# Tuning a minibinder against a DUF1830 domain

A phenylalanine sits among lysines near the end of the target chain, a greasy ring in a highly charged strand. The target is a DUF1830 domain-containing protein from Pleurocapsales, and its designed partner is a 94-residue minibinder. All the structures here, and all the verdicts on binding, are computed rather than measured.

Target sequence: MCALDRSVATPSDFQLLCFYINATSRIQVIRITNIPNFHWEKVILPGQKLLFETVADAQLEIHTSQNGANVIADVIPCQQLRVTEEKLKFTK

Starting binder: NKKRLSMEFSEEEKKQIKERIKENIELLPIDGEYLILKFNGIGQLLVEVKLADLPDGPDNGVEVYKPFDKNTTIDEILDAIDKKFAEYRARIAQ

Modelled complex:
Amino acid sequence: MCALDRSVATPSDFQLLCFYINATSRIQVIRITNIPNFHWEKVILPGQKLLFETVADAQLEIHTSQNGANVIADVIPCQQLRVTEEKLKFTK
Amino acid sequence: NKKRLSMEFSEEEKKQIKERIKENIELLPIDGEYLILKFNGIGQLLVEVKLADLPDGPDNGVEVYKPFDKNTTIDEILDAIDKKFAEYRARIAQ
């Protein structure tokens, strides 16, 4: 670690394609803060989905407002948000 | 924090979802091209159905999403699929 490692995540370093859906009736702020130099947050409206790429060790914080205060509702390892896809091609 | 996070769709549930989508596609006045099912490890589902040769925009596919919680049943997911396709049919019929 004393040699410069990648303290900044780049597209070539992403290992996970993830998605998350705000299935609640509340506005959420979702955040990743546990990866050095890869901090972000987004406001996610009820019913909104987000497809995003991240690194394997990232944790997604779910923040919501209850009674006017921001509270953490959950912390989800992004590995549990990893997309598993099945694609089927068909004709009627 | 981990108790809910291990729920995934079974292979039988995925089969039921695929079959219900195919049934709904047969009701459309246009052909389907492909279906993408996206799952994550917390039981969230996104279904994207690409319909043939439509312009970019809300009419070029059907999206169904249904987050898992402990009370969600496969029948509720299948009903959500039927509802989204009915909304789509009404939209494209104008």

In the starting model, the binder's first strand pairs with the target strand that carries this ring, F90. The binder's first helix lies alongside, and its second and third strands reach the target's F19, I21 and K49. Each step mutates the best design so far, and only predicted improvements are carried forward.

1. I25, in the binder's first helix, rests against the target's F90. Would I25T change the predicted binding? Result: no, essentially not. Threonine still touches the ring, so a smaller branched side chain seems sufficient.

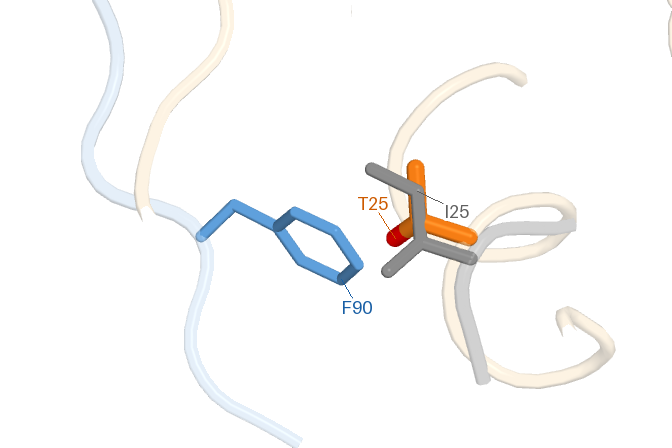
I25T beside target F90, with the old side chain gray, the new one orange and target residues blue. Only one of the repeated predictions is pictured each time, with dashes for its possible hydrogen bonds; the description keeps to bonds found in a majority of the models.

2. Binder N40, in the first strand, hydrogen-bonds to the backbone of target F19 and touches F19 and L81, while Y65, in the third, lies against target I21. Is the N40I plus Y65D variant predicted to be the better binder? Result: no, predicted worse. The binder shifts and loses backbone bonds to target L88 and F90. I40 pairs with target T84, and D65 forms a salt bridge with K49. Losing the tyrosine's packing may matter, but the two mutations cannot be separated.

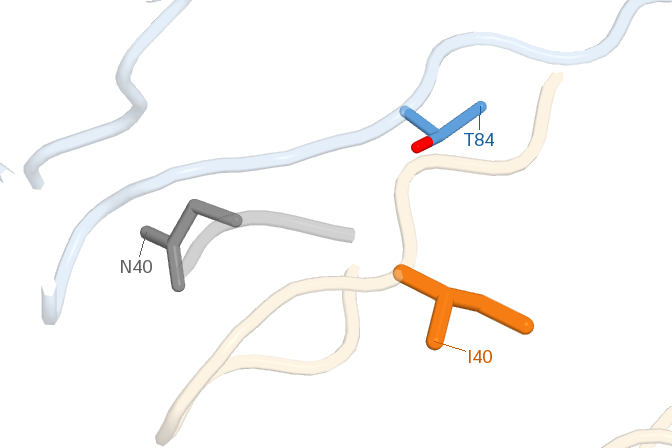
N40I with target T84.

3. Q44, in the binder's second strand, contacts target F19 and I21 and hydrogen-bonds to the I21 backbone. Is Q44G harmful or helpful? Result: very harmful, the prediction says. The model no longer places the binder reliably. Glycine offers neither the amide nor the packing surface, which probably removes an anchor.

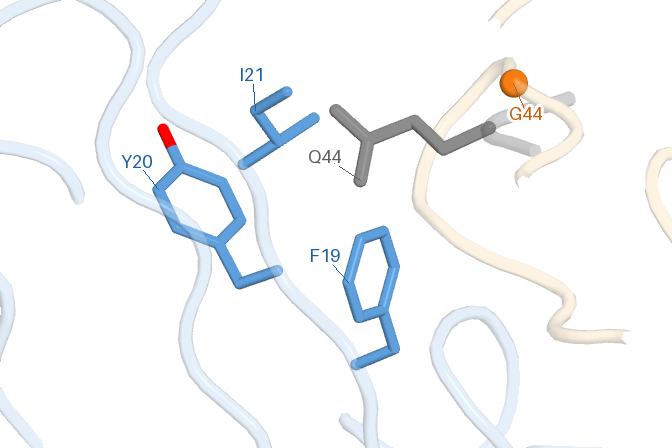
Q44G with target F19, Y20 and I21.

4. The binder's loop residue D31 leans on target K92. Does D31G improve on the best design so far? Result: no, predicted binding is on a par. Glycine loses the contact, which apparently contributes little despite the opposite charges.

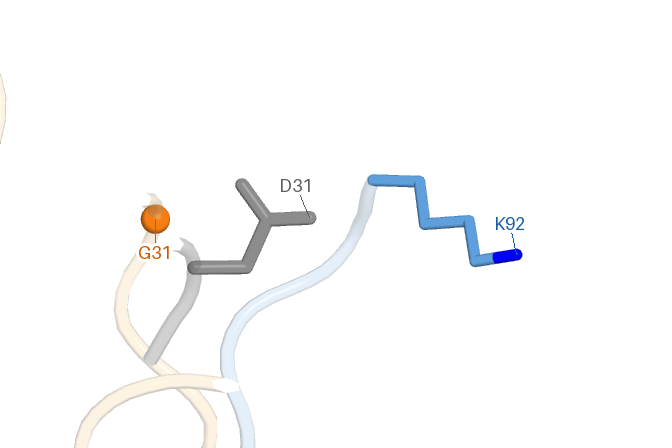
D31G with target K92.

5. N1, at the start of the binder, has no lasting contact with the target. Would N1Y outcompete the best design so far? Result: plausibly not, as the models look evenly matched. Tyrosine finds no partner either.

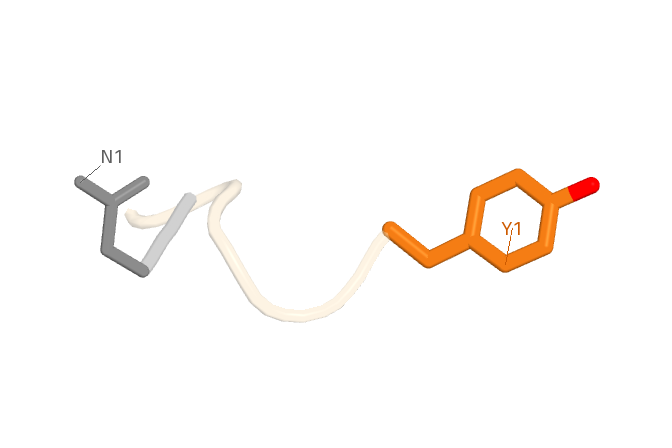
N1Y, with no target residue close enough to draw.

6. Binder L28, in a loop, bonds to target K92 through its backbone, and L37, in the first strand, pairs backbones with target E86. What is the expected effect of L28I with L37M? Result: essentially none. Both bonds survive, as backbone bonds often do when side chains change, and methionine also touches E86.

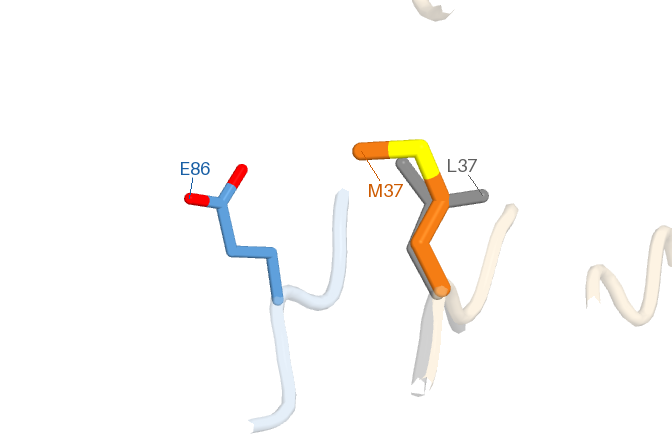
L37M with target E86.

7. G57 lies in a binder loop with no persistent target contact. Would G57S change the predicted binding? Result: yes, it strengthens it, and this becomes the best design so far. Serine makes no stable contact either. Elsewhere, binder L37 replaces L35 against target L88, and I36 leaves K87. Serine might stiffen the loop, but the contacts do not explain the gain.

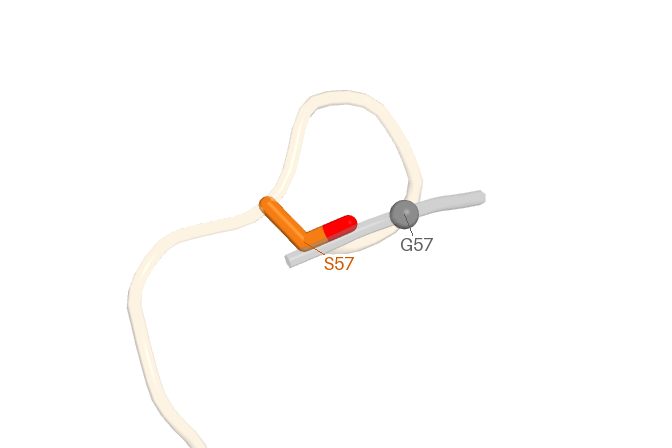
G57S, with no target residue close enough to draw.

8. Binder L28 still has its backbone bond to target K92. Is L28W predicted to be the better binder? Result: no, predicted comparable. The bond disappears and the large ring finds nothing to settle on, suggesting that this contact is dispensable.

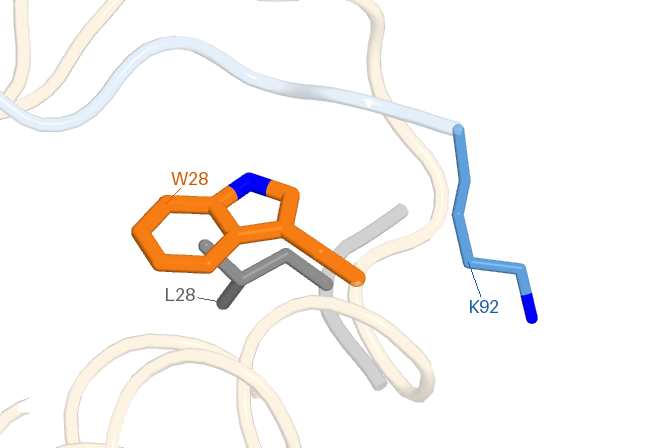
L28W with target K92.

9. Binder Q44 sits against target F19 and I21, bonded to the I21 backbone. Is Q44I harmful or helpful? Result: severely harmful in the model. Isoleucine keeps no stable hold, the binder moves, and its E33 unpairs from target F90. Neither glycine nor isoleucine can hydrogen-bond through a side chain, so glutamine's reach and amide are probably what count.

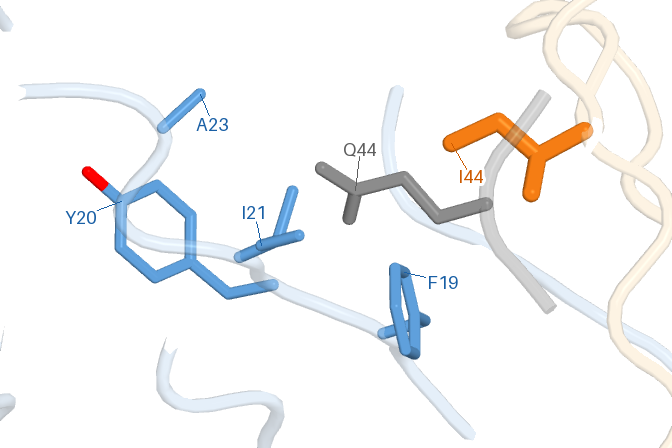
Q44I with target F19, Y20, I21 and A23.

10. Back at binder L28, whose backbone meets target K92, does L28E improve binding? Result: no, the prediction is level. Glutamate forms no salt bridge with the lysine and loses the backbone bond. The position seems indifferent to both size and charge.

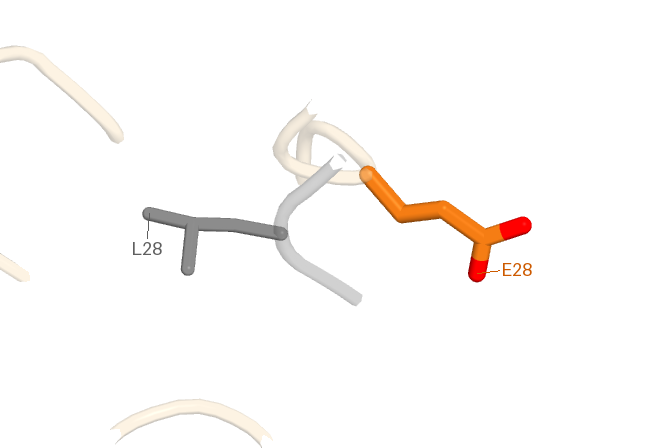
L28E, with no target residue close enough to draw.

11. Binder N40 touches target F19 and L81 and bonds to the F19 backbone. Would N40F outcompete the best design so far? Result: yes, it is predicted to, and it is carried forward. F40 lies against target E86 and pairs backbones with T84, originally the partner of binder F39, so the strand has slid by one residue. The binder's E8 gains a salt bridge with R82, K22 reaches F90, and I25 reaches K92. The new alignment may fit better, but I40 also paired with T84 in step 2, so that pairing alone is not enough.

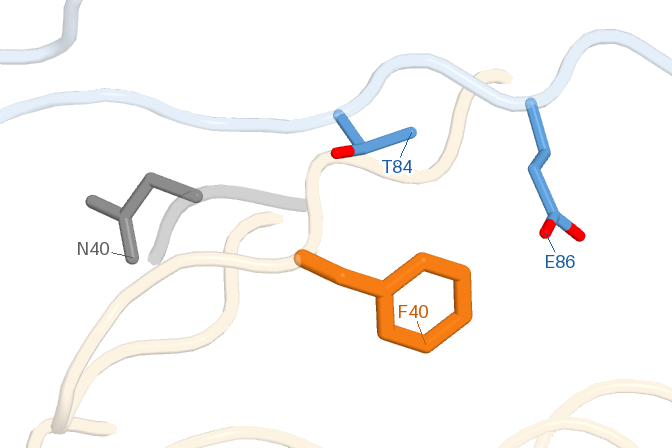
N40F with target T84 and E86.

12. E33, in the binder's first strand, now only grazes target K89, F90 and T91. What is the expected effect of E33Q? Result: no real effect. Glutamine settles against K89, and the negative charge seems unnecessary.

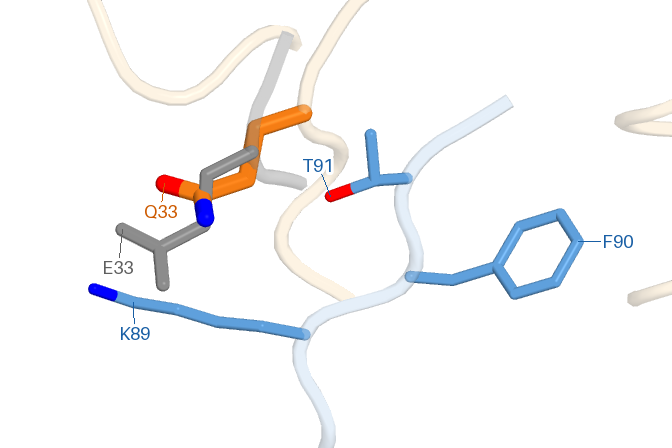
E33Q with target K89, F90 and T91.

13. The binder's loop residue N60 has no regular contact with the target. Would N60Y change the predicted binding? Result: no, hardly at all. Tyrosine just brushes target M1, probably too lightly to matter.

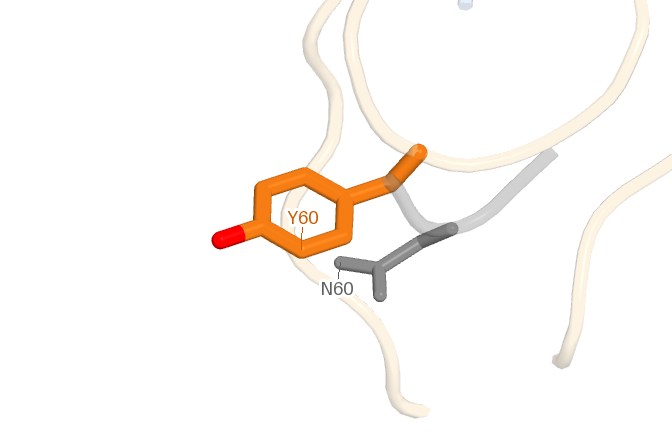
N60Y, with no target residue close enough to draw.

14. E26, in the binder's first helix, touches target F90 and bonds to K92 through its backbone. K38, in the first strand, meets target E86 through backbone pairing, packing and a salt bridge. Is E26S with K38I predicted to be the better binder? Result: yes, predicted better, and both mutations are kept. The backbone bonds remain while those side-chain contacts go, and binder L35 and L37 now reach target M1. Isoleucine favors strands and may steady the pairing, though neither mutation can be credited alone.

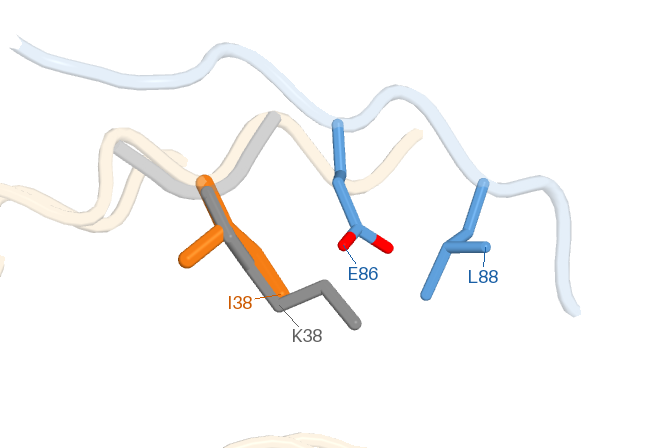
K38I with target E86 and L88.

15. Binder E33 skims target K89, F90 and T91. Is E33D harmful or helpful? Result: neither, as far as the model can tell. The shorter acid hydrogen-bonds to T91, but an exposed bond like this probably gains little over bonding to water.

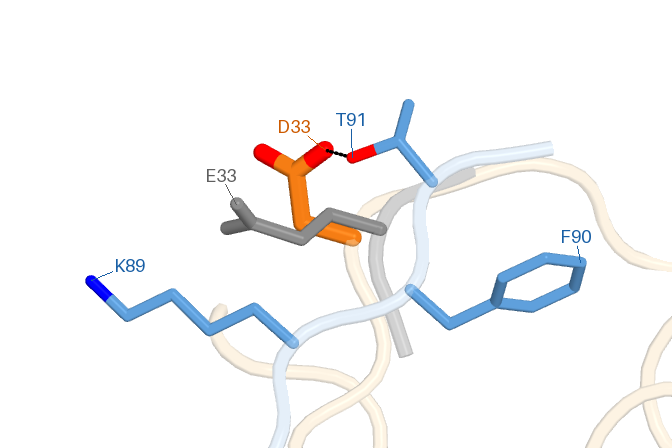
E33D with target K89, F90 and T91.

16. E48, in the binder's second strand, lies against target C2. Does E48L improve on the best design so far? Result: no, predicted binding declines. Leucine moves to target L51 and the binder shifts. Its E8 loses target R82, and its K18 loses E86 and L88. New contacts form, including a salt bridge from binder K22 to E86, but the greasy side chain seems to favor a poorer arrangement.

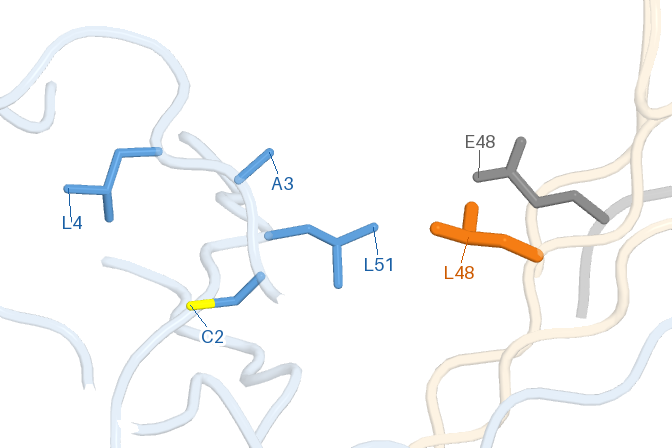
E48L with target C2, A3, L4 and L51.

17. L37, in the binder's first strand, now nestles against target M1, E85 and K87. Would L37R outcompete the best design so far? Result: no, it is predicted to lose. Arginine forms a salt bridge with E85 and touches L17 and V83, but the binder moves and again loses its E8 and K18 salt bridges. A long, charged side chain probably fits poorly where leucine meets methionine.

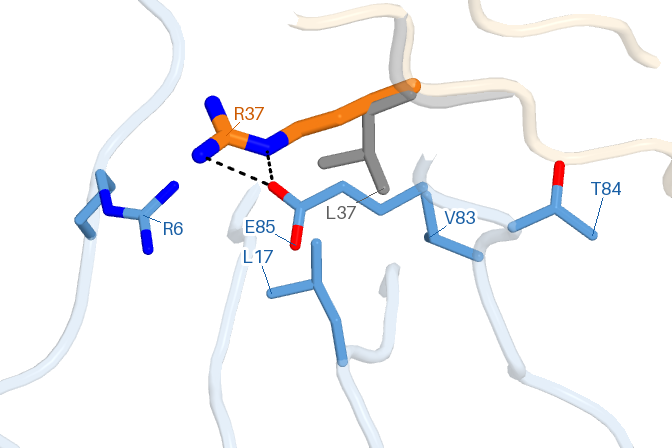
L37R with target R6, L17, V83, T84 and E85.

18. G32, at the start of the binder's first strand, pairs backbones with target K92, while E33 lightly touches K89, F90 and T91. What is the expected effect of G32A with E33L? Result: binding is expected to fall sharply, and no reliable bound arrangement emerges. Alanine may disfavor a backbone shape that glycine allows. Position 33 tolerated glutamine and aspartate, but both are polar, so leucine could also be responsible.

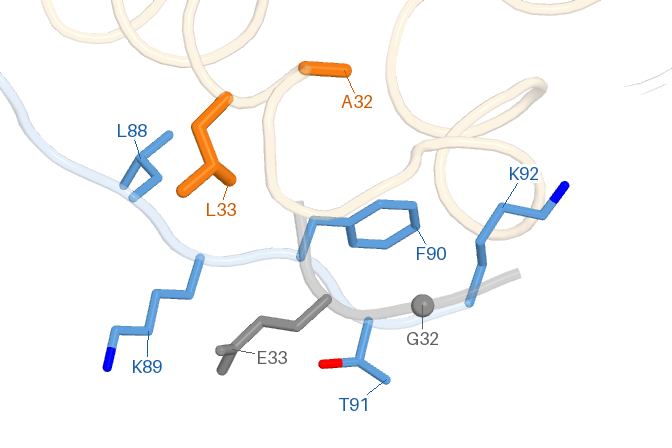
G32A and E33L, laid onto the earlier design's pose, with target L88, K89, F90, T91 and K92.

The best design overall comes from step 14 and carries E26S, K38I, N40F and G57S. It is predicted to bind far better than the starting design, with a confidently modelled interface.

Final binder: NKKRLSMEFSEEEKKQIKERIKENISLLPIDGEYLILIFFGIGQLLVEVKLADLPDSPDNGVEVYKPFDKNTTIDEILDAIDKKFAEYRARIAQ

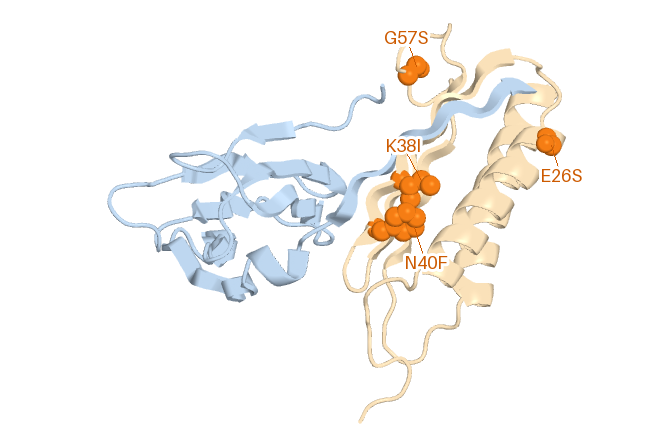
The final complex, with the target pale blue, the binder pale orange and the side chains that differ from the start as orange spheres.

What does this target want? The predictions favor a partner strand, with binder G32, Y34, I36, I38 and F40 pairing with target K92, F90, L88, E86 and T84, respectively. Hydrophobic side chains suit most of this strand. Binder L35 and L37 meet target M1, while F39 covers L4, L17, L51 and V83, although F39 itself was never varied.

Beside the strand, the models favor glutamine at binder position 44, which ends up bonded to the backbone of target F19, with L46 and Y65 packing on that residue. The binder's K22 and I25 cover target F90. Salt bridges join binder E8, K18 and E63 to target R82, E86 and K49.

The predictions argue against glycine or isoleucine at binder position 44, arginine at 37, leucine at 48, and the combinations G32A with E33L and N40I with Y65D. Positions 1, 28 and 60 look forgiving, as does 33 for polar residues. In these models, a new salt bridge or greasy contact is a poor trade when it pulls the binder off its existing ones.